A binder for this site on DNA polymerase III subunit delta from Rhodobacterales has to cover nonpolar helical surface while accommodating the charged side chains among it and the exposed backbone of neighbouring loops. The binder here was a nanobody (VHH), numbered sequentially along its chain rather than by an antibody scheme. All structures were computed, so every effect on binding is a prediction, not a measurement.

Target: MQDVFSRVSLLRRPRILSRAARLGARNYSRKRDLRRILGYGEMPRPAAAVMRLLELEETLNTARKTGEAGYSMIRHVDVLIALAGETGFLRSGAHTKTAAP

Starting nanobody: EVQLVESGGRLVRTGGSLRLSCAASGFTFSTYSMGWFRQAPGKEREVVAAIIAKTGNTWHADFVKGRFTISRDNAKNTVYLQMNSLKPEDTAVYYCAAVQDKSATFLEYYWGQGTQVTVSS

Co-folded model of the target and the binder:
Amino acid sequence: MQDVFSRVSLLRRPRILSRAARLGARNYSRKRDLRRILGYGEMPRPAAAVMRLLELEETLNTARKTGEAGYSMIRHVDVLIALAGETGFLRSGAHTKTAAP
Amino acid sequence: EVQLVESGGRLVRTGGSLRLSCAASGFTFSTYSMGWFRQAPGKEREVVAAIIAKTGNTWHADFVKGRFTISRDNAKNTVYLQMNSLKPEDTAVYYCAAVQDKSATFLEYYWGQGTQVTVSS
Repeated sequence: MQDVFSRVSLLRRPRILSRAARLGARNYSRKRDLRRILGYGEMPRPAAAVMRLLELEETLNTARKTGEAGYSMIRHVDVLIALAGETGFLRSGAHTKTAAP
Repeated sequence: EVQLVESGGRLVRTGGSLRLSCAASGFTFSTYSMGWFRQAPGKEREVVAAIIAKTGNTWHADFVKGRFTISRDNAKNTVYLQMNSLKPEDTAVYYCAAVQDKSATFLEYYWGQGTQVTVSS
């Protein structure tokens, strides 16, 4: 089994982003970090969070590549950390696959 | 009423191909990002691929890179997963998901019931 970054295809990001996200993922907390990053009133289930974080990450990476003035490397690292963390929570044993939303 | 209904899962041989479909109803399909997840019995659930509503851009997990392709047809309210060069490790139940950021504080999401893909040696 490959590590979390290989699963979410982060290999094509600059090393400074990937390294920072890998280190930060060690201490990721969904209660502390995900609410701050996403801002939702109710904490989404990990699969929904992964989908939303992939969208946010794509937007941030495009902004980085095009040099947009509003680009934040700190936010980009936060999103990468959360993406790795939430992908890891997909692997937890607490499965309620049919209890969607 | 929202529904996501996967279909197309079946038994195929190693090296074979299969196309999964997920028909959506009960929401404005074009505004939802769509994705495929999979889970084998006793194994971890994994994100396989996603297609972003706003840009149409796609993302694929490294373990399916070059073999699987997500696509969508907004006219048919359907998302697809084209699966080529199938391996026994691809054996799993495949689930369709739909996600939309409804507001700054509300994320709407739905799941299908899954379709079984079995890849024999």

Each step was made on the current lead, initially the starting nanobody, and compared with it. Residues belong to the nanobody unless identified as the target's.

## Step 1: L107W

L107W, in CDR3, was predicted to be very harmful and was dropped. The leucine had nestled among target Y40, P44, A48 and R52, whereas the tryptophan variant could not be placed reliably. The indole was probably too large for that space.

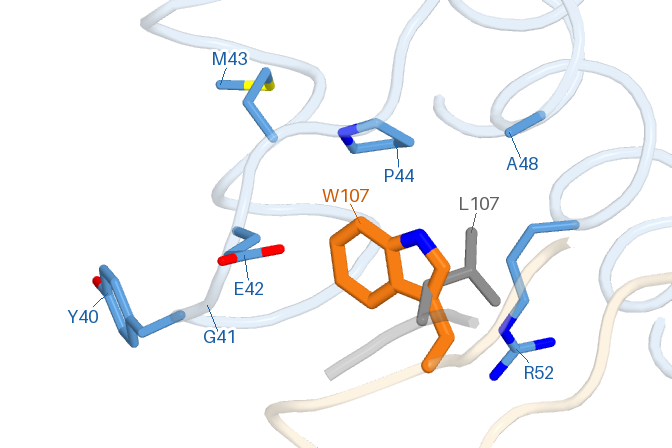
L107W beside target Y40, P44, A48 and R52, with the old side chain in gray, the new one in orange and target residues in blue. The close-ups each come from a single predicted structure, whose polar contacts are dashed; a bond that most other predictions lack is treated as absent in the text.

## Step 2: S33K

The CDR1 mutation S33K also carried a large predicted penalty and was not kept. Serine had only grazed target M51 and E55, and with lysine no convincing complex emerged. Pairing with target E55 might seem attractive, but the long, positive side chain may have been crowded, or repelled by target R52.

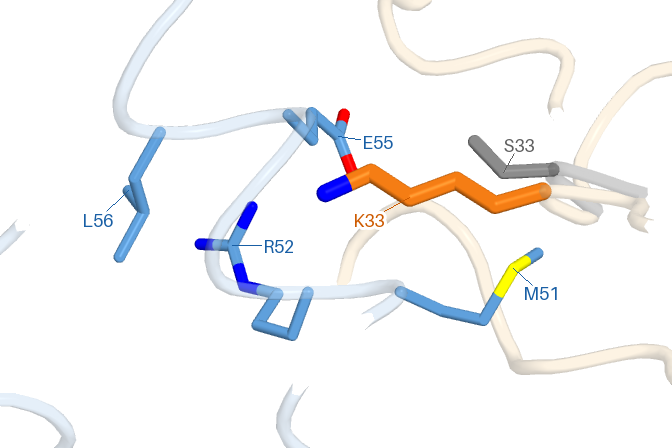
S33K laid onto the earlier pose, with target M51, R52, E55 and L56.

## Step 3: L107P

L107P was predicted to do severe harm, leaving the starting design as the current lead. No dependable binding mode replaced the leucine's fit against target Y40, P44, A48 and R52. Proline reaches less far and constrains the backbone, so it may have both emptied that space and distorted CDR3.

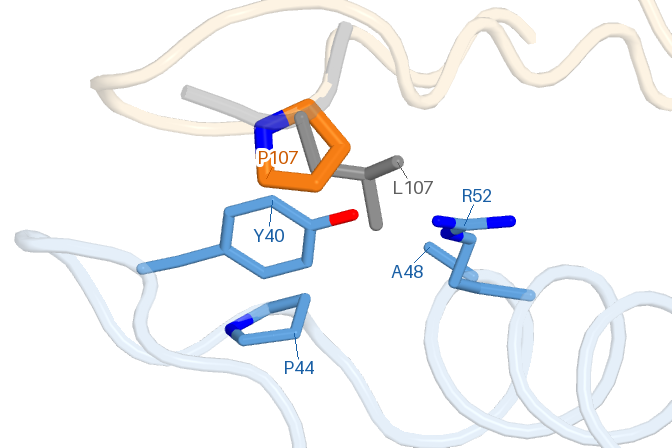
L107P laid onto the earlier pose, with target Y40, P44, A48 and R52.

## Step 4: D101E

D101E, in CDR3, was predicted to be helpful and entered the current lead. Like aspartate, glutamate lay against target Y40 and R52, hydrogen-bonding to the first and forming a salt bridge with the second. The nanobody shifted, bringing S33 against target E55 while D62 lost its packing on target S9. The extra methylene may have preserved the polar contacts while letting the rest settle better.

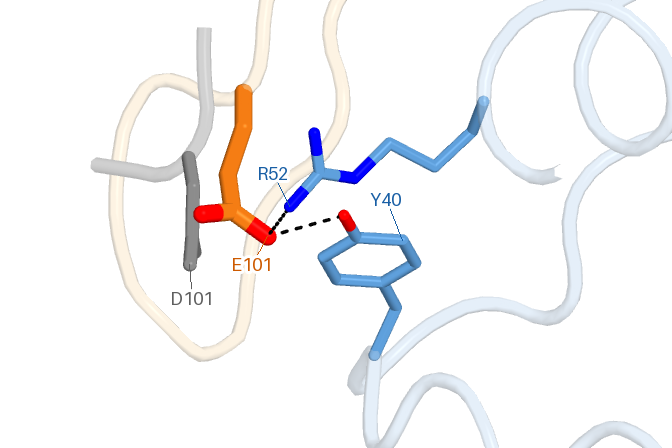
D101E with target Y40 and R52.

## Step 5: E101L/L107F

Together, E101L/L107F were predicted to be highly harmful, and neither was retained. L101 gave up the hydrogen bond and salt bridge and merely brushed target E55 and T59. In the shifted complex, F107 met target R52, E55 and L56, away from the leucine's partners at target Y40, P44 and A48. CDR3 appeared to have lost its seat, though the pair did not reveal each mutation's share.

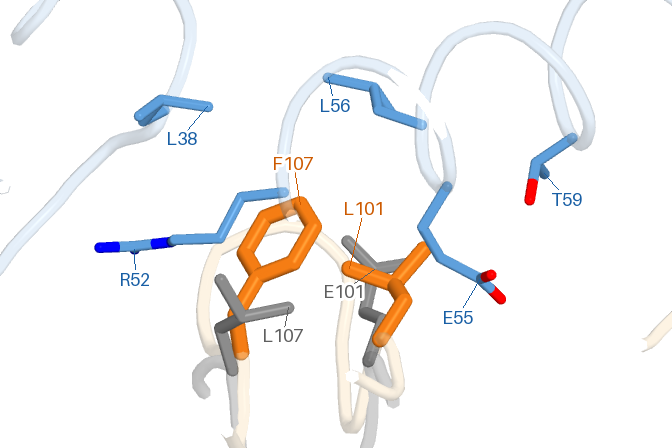
E101L/L107F with target L38, R52, E55, L56 and T59, the old binder laid onto the new pose.

## Step 6: E101W/L107A

For E101W/L107A, the prediction was again serious harm, and the pair was discarded. The variant had no trustworthy placement on the target. It lacked both the carboxylate that had engaged target Y40 and R52 and most of the leucine side chain, and either loss could have mattered.

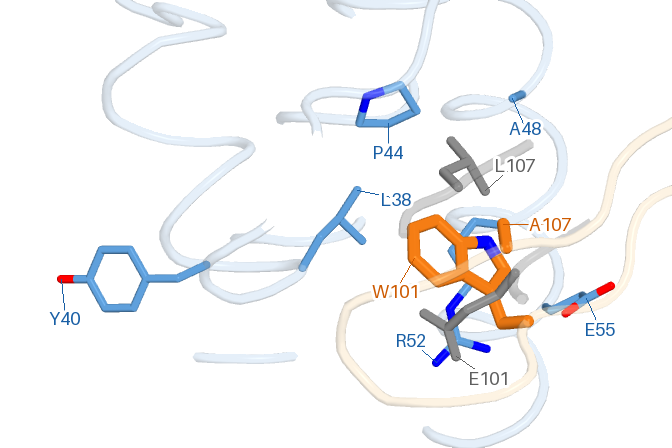
E101W/L107A with target L38, Y40, P44, A48, R52 and E55.

## Step 7: T105H

T105H, in CDR3, was predicted to be harmless but offered no gain, so threonine stayed. Both residues made a backbone-to-backbone hydrogen bond with target G41, and histidine added a bond to the backbone of target G39 as the pose shifted. A contact made through the main chain could explain this tolerance.

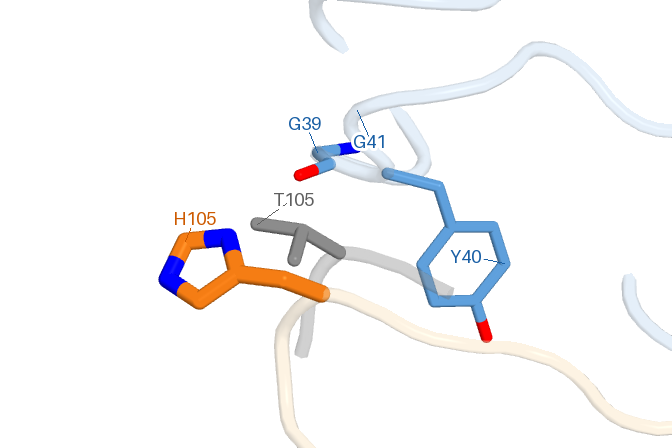
T105H with target G39, Y40 and G41.

## Step 8: E101L

On its own, E101L was predicted to be strongly harmful and was rejected. Leucine could reproduce neither the hydrogen bond to target Y40 nor the salt bridge to target R52, and no reliable complex was obtained. Replacing the acid was thus enough to do damage with L107 intact.

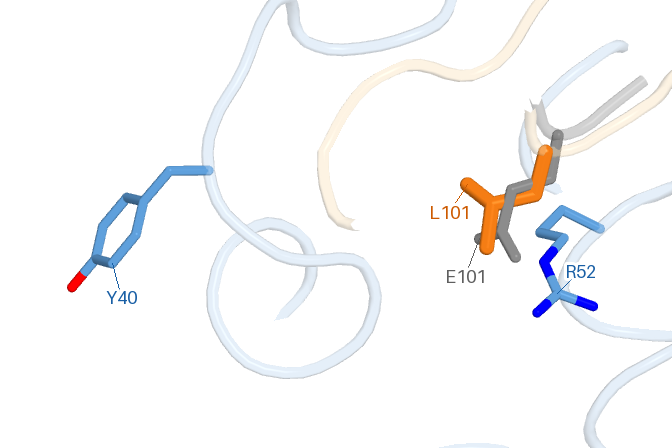
E101L with target Y40 and R52.

## Step 9: I52L/Y109F

I52L/Y109F came out as neutral in the prediction, and the current lead was unchanged. In CDR2, L52 kept the isoleucine's packing on target E55 and E58 and added target L54. In CDR3, Y109 had touched target P44 and A48 and hydrogen-bonded to the backbone of target R45. With the pose shifted, F109 instead lay against target A47, A48 and M51. The added nonpolar contact may have offset what was lost.

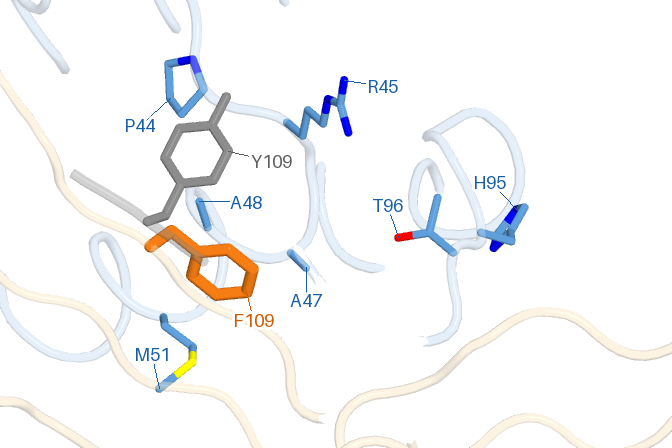
Y109F, from I52L/Y109F, with target P44, R45, A47, A48 and M51.

## Step 10: I52F/Y109F

I52F/Y109F was predicted to help, and both mutations were carried forward. F52 covered target L54 as well as target E55 and E58, while F109 rested on target A47 and A48, leaving target P44. The nanobody moved, gaining a salt bridge from E46 to target R7 but losing hydrogen bonds from S33 to target E55 and from T55 to target E58.

This variant differed from the previous one only at position 52, so phenylalanine was favored over leucine there, at least alongside F109. Both reached the same target residues, but the broader ring may have covered them more fully.

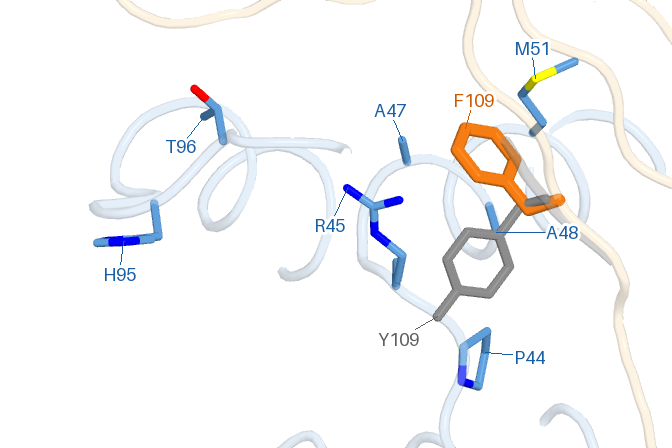
Y109F, from I52F/Y109F, with target P44, R45, A47, A48 and M51.

## Step 11: T105H/L107F

T105H/L107F was predicted to be harmful and was set aside. H105 leaned on target Y40 without the backbone bond to target G41. F107 touched target L38 and R52 but left target Y40, P44 and A48, and E101 lost its hold on target Y40. Since T105H alone had been tolerated in an earlier lead, the phenylalanine was the likelier cause.

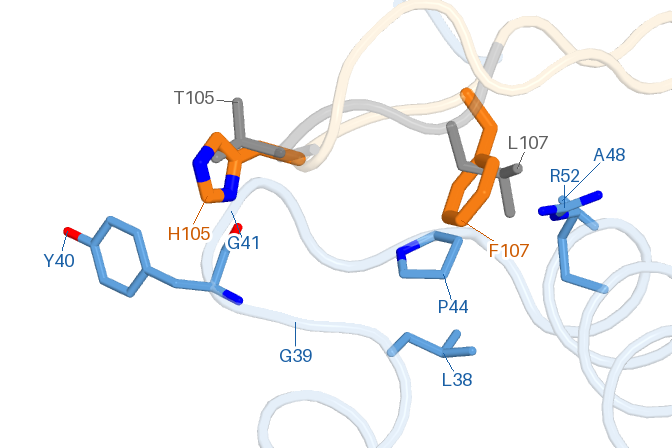
T105H/L107F with target L38, Y40, G41, P44, A48 and R52.

## Step 12: W59V

W59V, in CDR2, was modelled as helpful, and this variant became the current lead. Tryptophan had contacted target V8 and L54 and hydrogen-bonded to the backbone of target V8. Valine sat against target L54 and E58 instead.

As the nanobody repositioned, F37 gained contact with target V50, V47 with target L10, and A50 with target M51. The smaller side chain plausibly let these nonpolar surfaces close together, outweighing the loss of the E46 salt bridge to target R7 and the D62 hydrogen bond to target S9. K54 also moved away from the like charge of target R52.

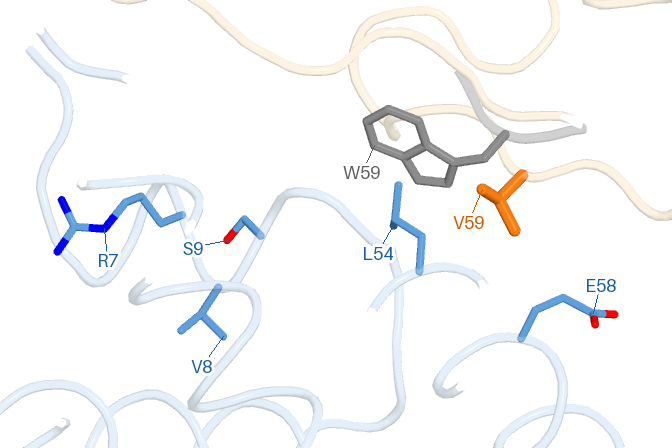
W59V with target R7, V8, S9, L54 and E58.

## Step 13: S103L

The CDR3 mutation S103L made no appreciable predicted difference and was not adopted. Serine had scarcely reached target Y40, and leucine found no lasting partner, suggesting a peripheral position. E101 lost its hydrogen bond to target Y40 without evident cost.

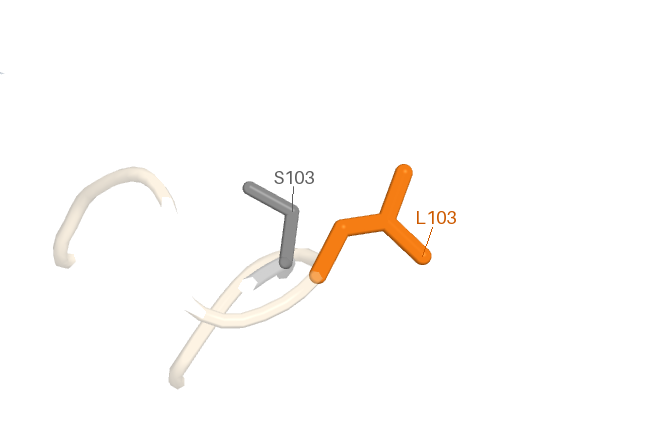
S103L, with no target residue near enough to be drawn.

## Step 14: F52L/L107F

With F52L/L107F, the predicted harm was large, and the current lead stood. L52 held target E55 and E58 but lost target L54, while F107 held target Y40, P44 and A48 but lost target R52. The pose shifted, also separating V47 from target L54 and V59 from target E58. Looser packing in both regions may have contributed, but the mutations' effects could not be separated.

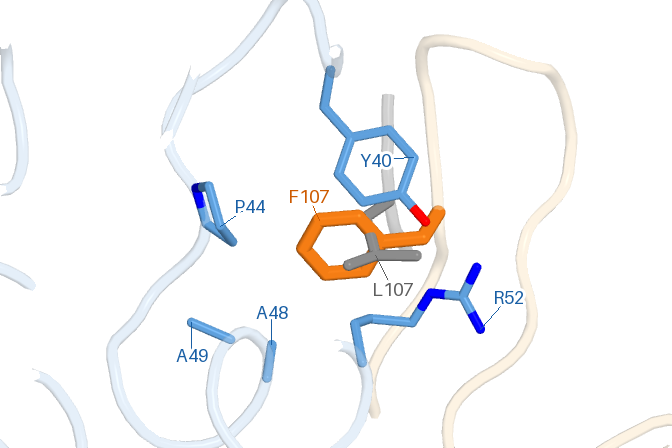
L107F, from F52L/L107F, with target Y40, P44, A48, A49 and R52.

## Step 15: E101L

E101L, repeated on the newer lead, was still predicted to be very harmful, so glutamate remained. By now E101 packed against and hydrogen-bonded to target Y40 without the earlier salt bridge, and leucine made no persistent contact. These contacts did not fully explain so large a penalty, since the hydrogen bond had been dispensable in step 13.

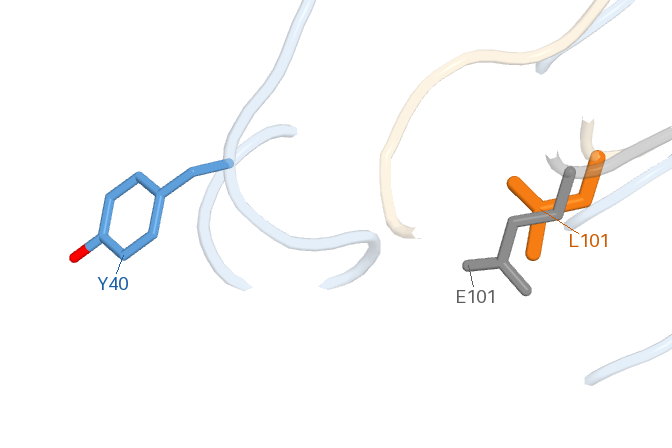
E101L with target Y40.

## Step 16: M34V

In CDR1, M34V was predicted to be harmful and was left out. Both side chains only skimmed target M51, yet packing was lost between F37 and target V50, V47 and target L54, and V59 and target E58. This position usually faces a nanobody's core, so the shorter, branched valine may have altered the binding face from within.

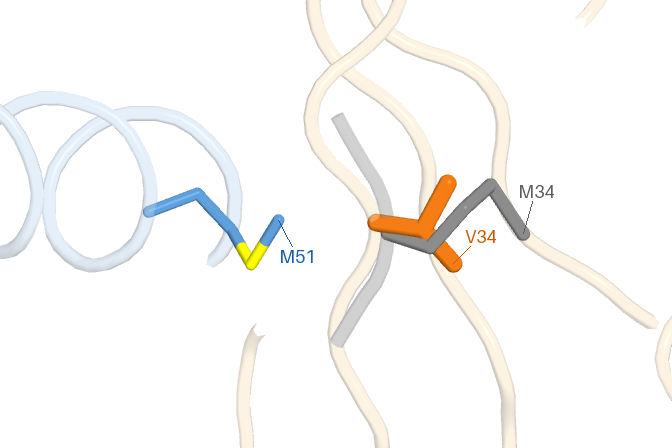
M34V with target M51.

## What the predictions favor

The best design was the lead from step 12, carrying I52F/W59V/D101E/Y109F. It was predicted to bind far better than the start, with a confidently modelled interface.

Final nanobody: EVQLVESGGRLVRTGGSLRLSCAASGFTFSTYSMGWFRQAPGKEREVVAAIFAKTGNTVHADFVKGRFTISRDNAKNTVYLQMNSLKPEDTAVYYCAAVQEKSATFLEFYWGQGTQVTVSS

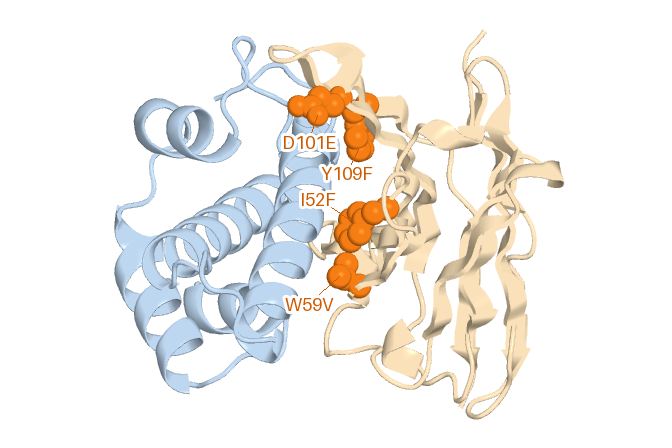
The whole final complex, with the target in pale blue, the nanobody in pale orange and side chains that differ from the start as orange spheres.

The predictions favor a close-fitting nonpolar face, with F37, V47, A50, V99, F109 and W111 covering target A47, A48, V50, M51 and L54. Beside it, they favor an aromatic ring at 52 and a compact side chain at 59 against target L54 and E58, with N57 hydrogen-bonding to that glutamate.

In CDR3, they favor glutamate at 101 next to target Y40, leucine at 107 among target Y40, P44, A48 and R52, and a backbone at 105 that can pair with target G41. The side chains at 103 and 105 appeared less critical. The changes to avoid are a hydrophobic replacement at 101, tryptophan or proline at 107 (probably phenylalanine too), lysine at 33 and valine at 34.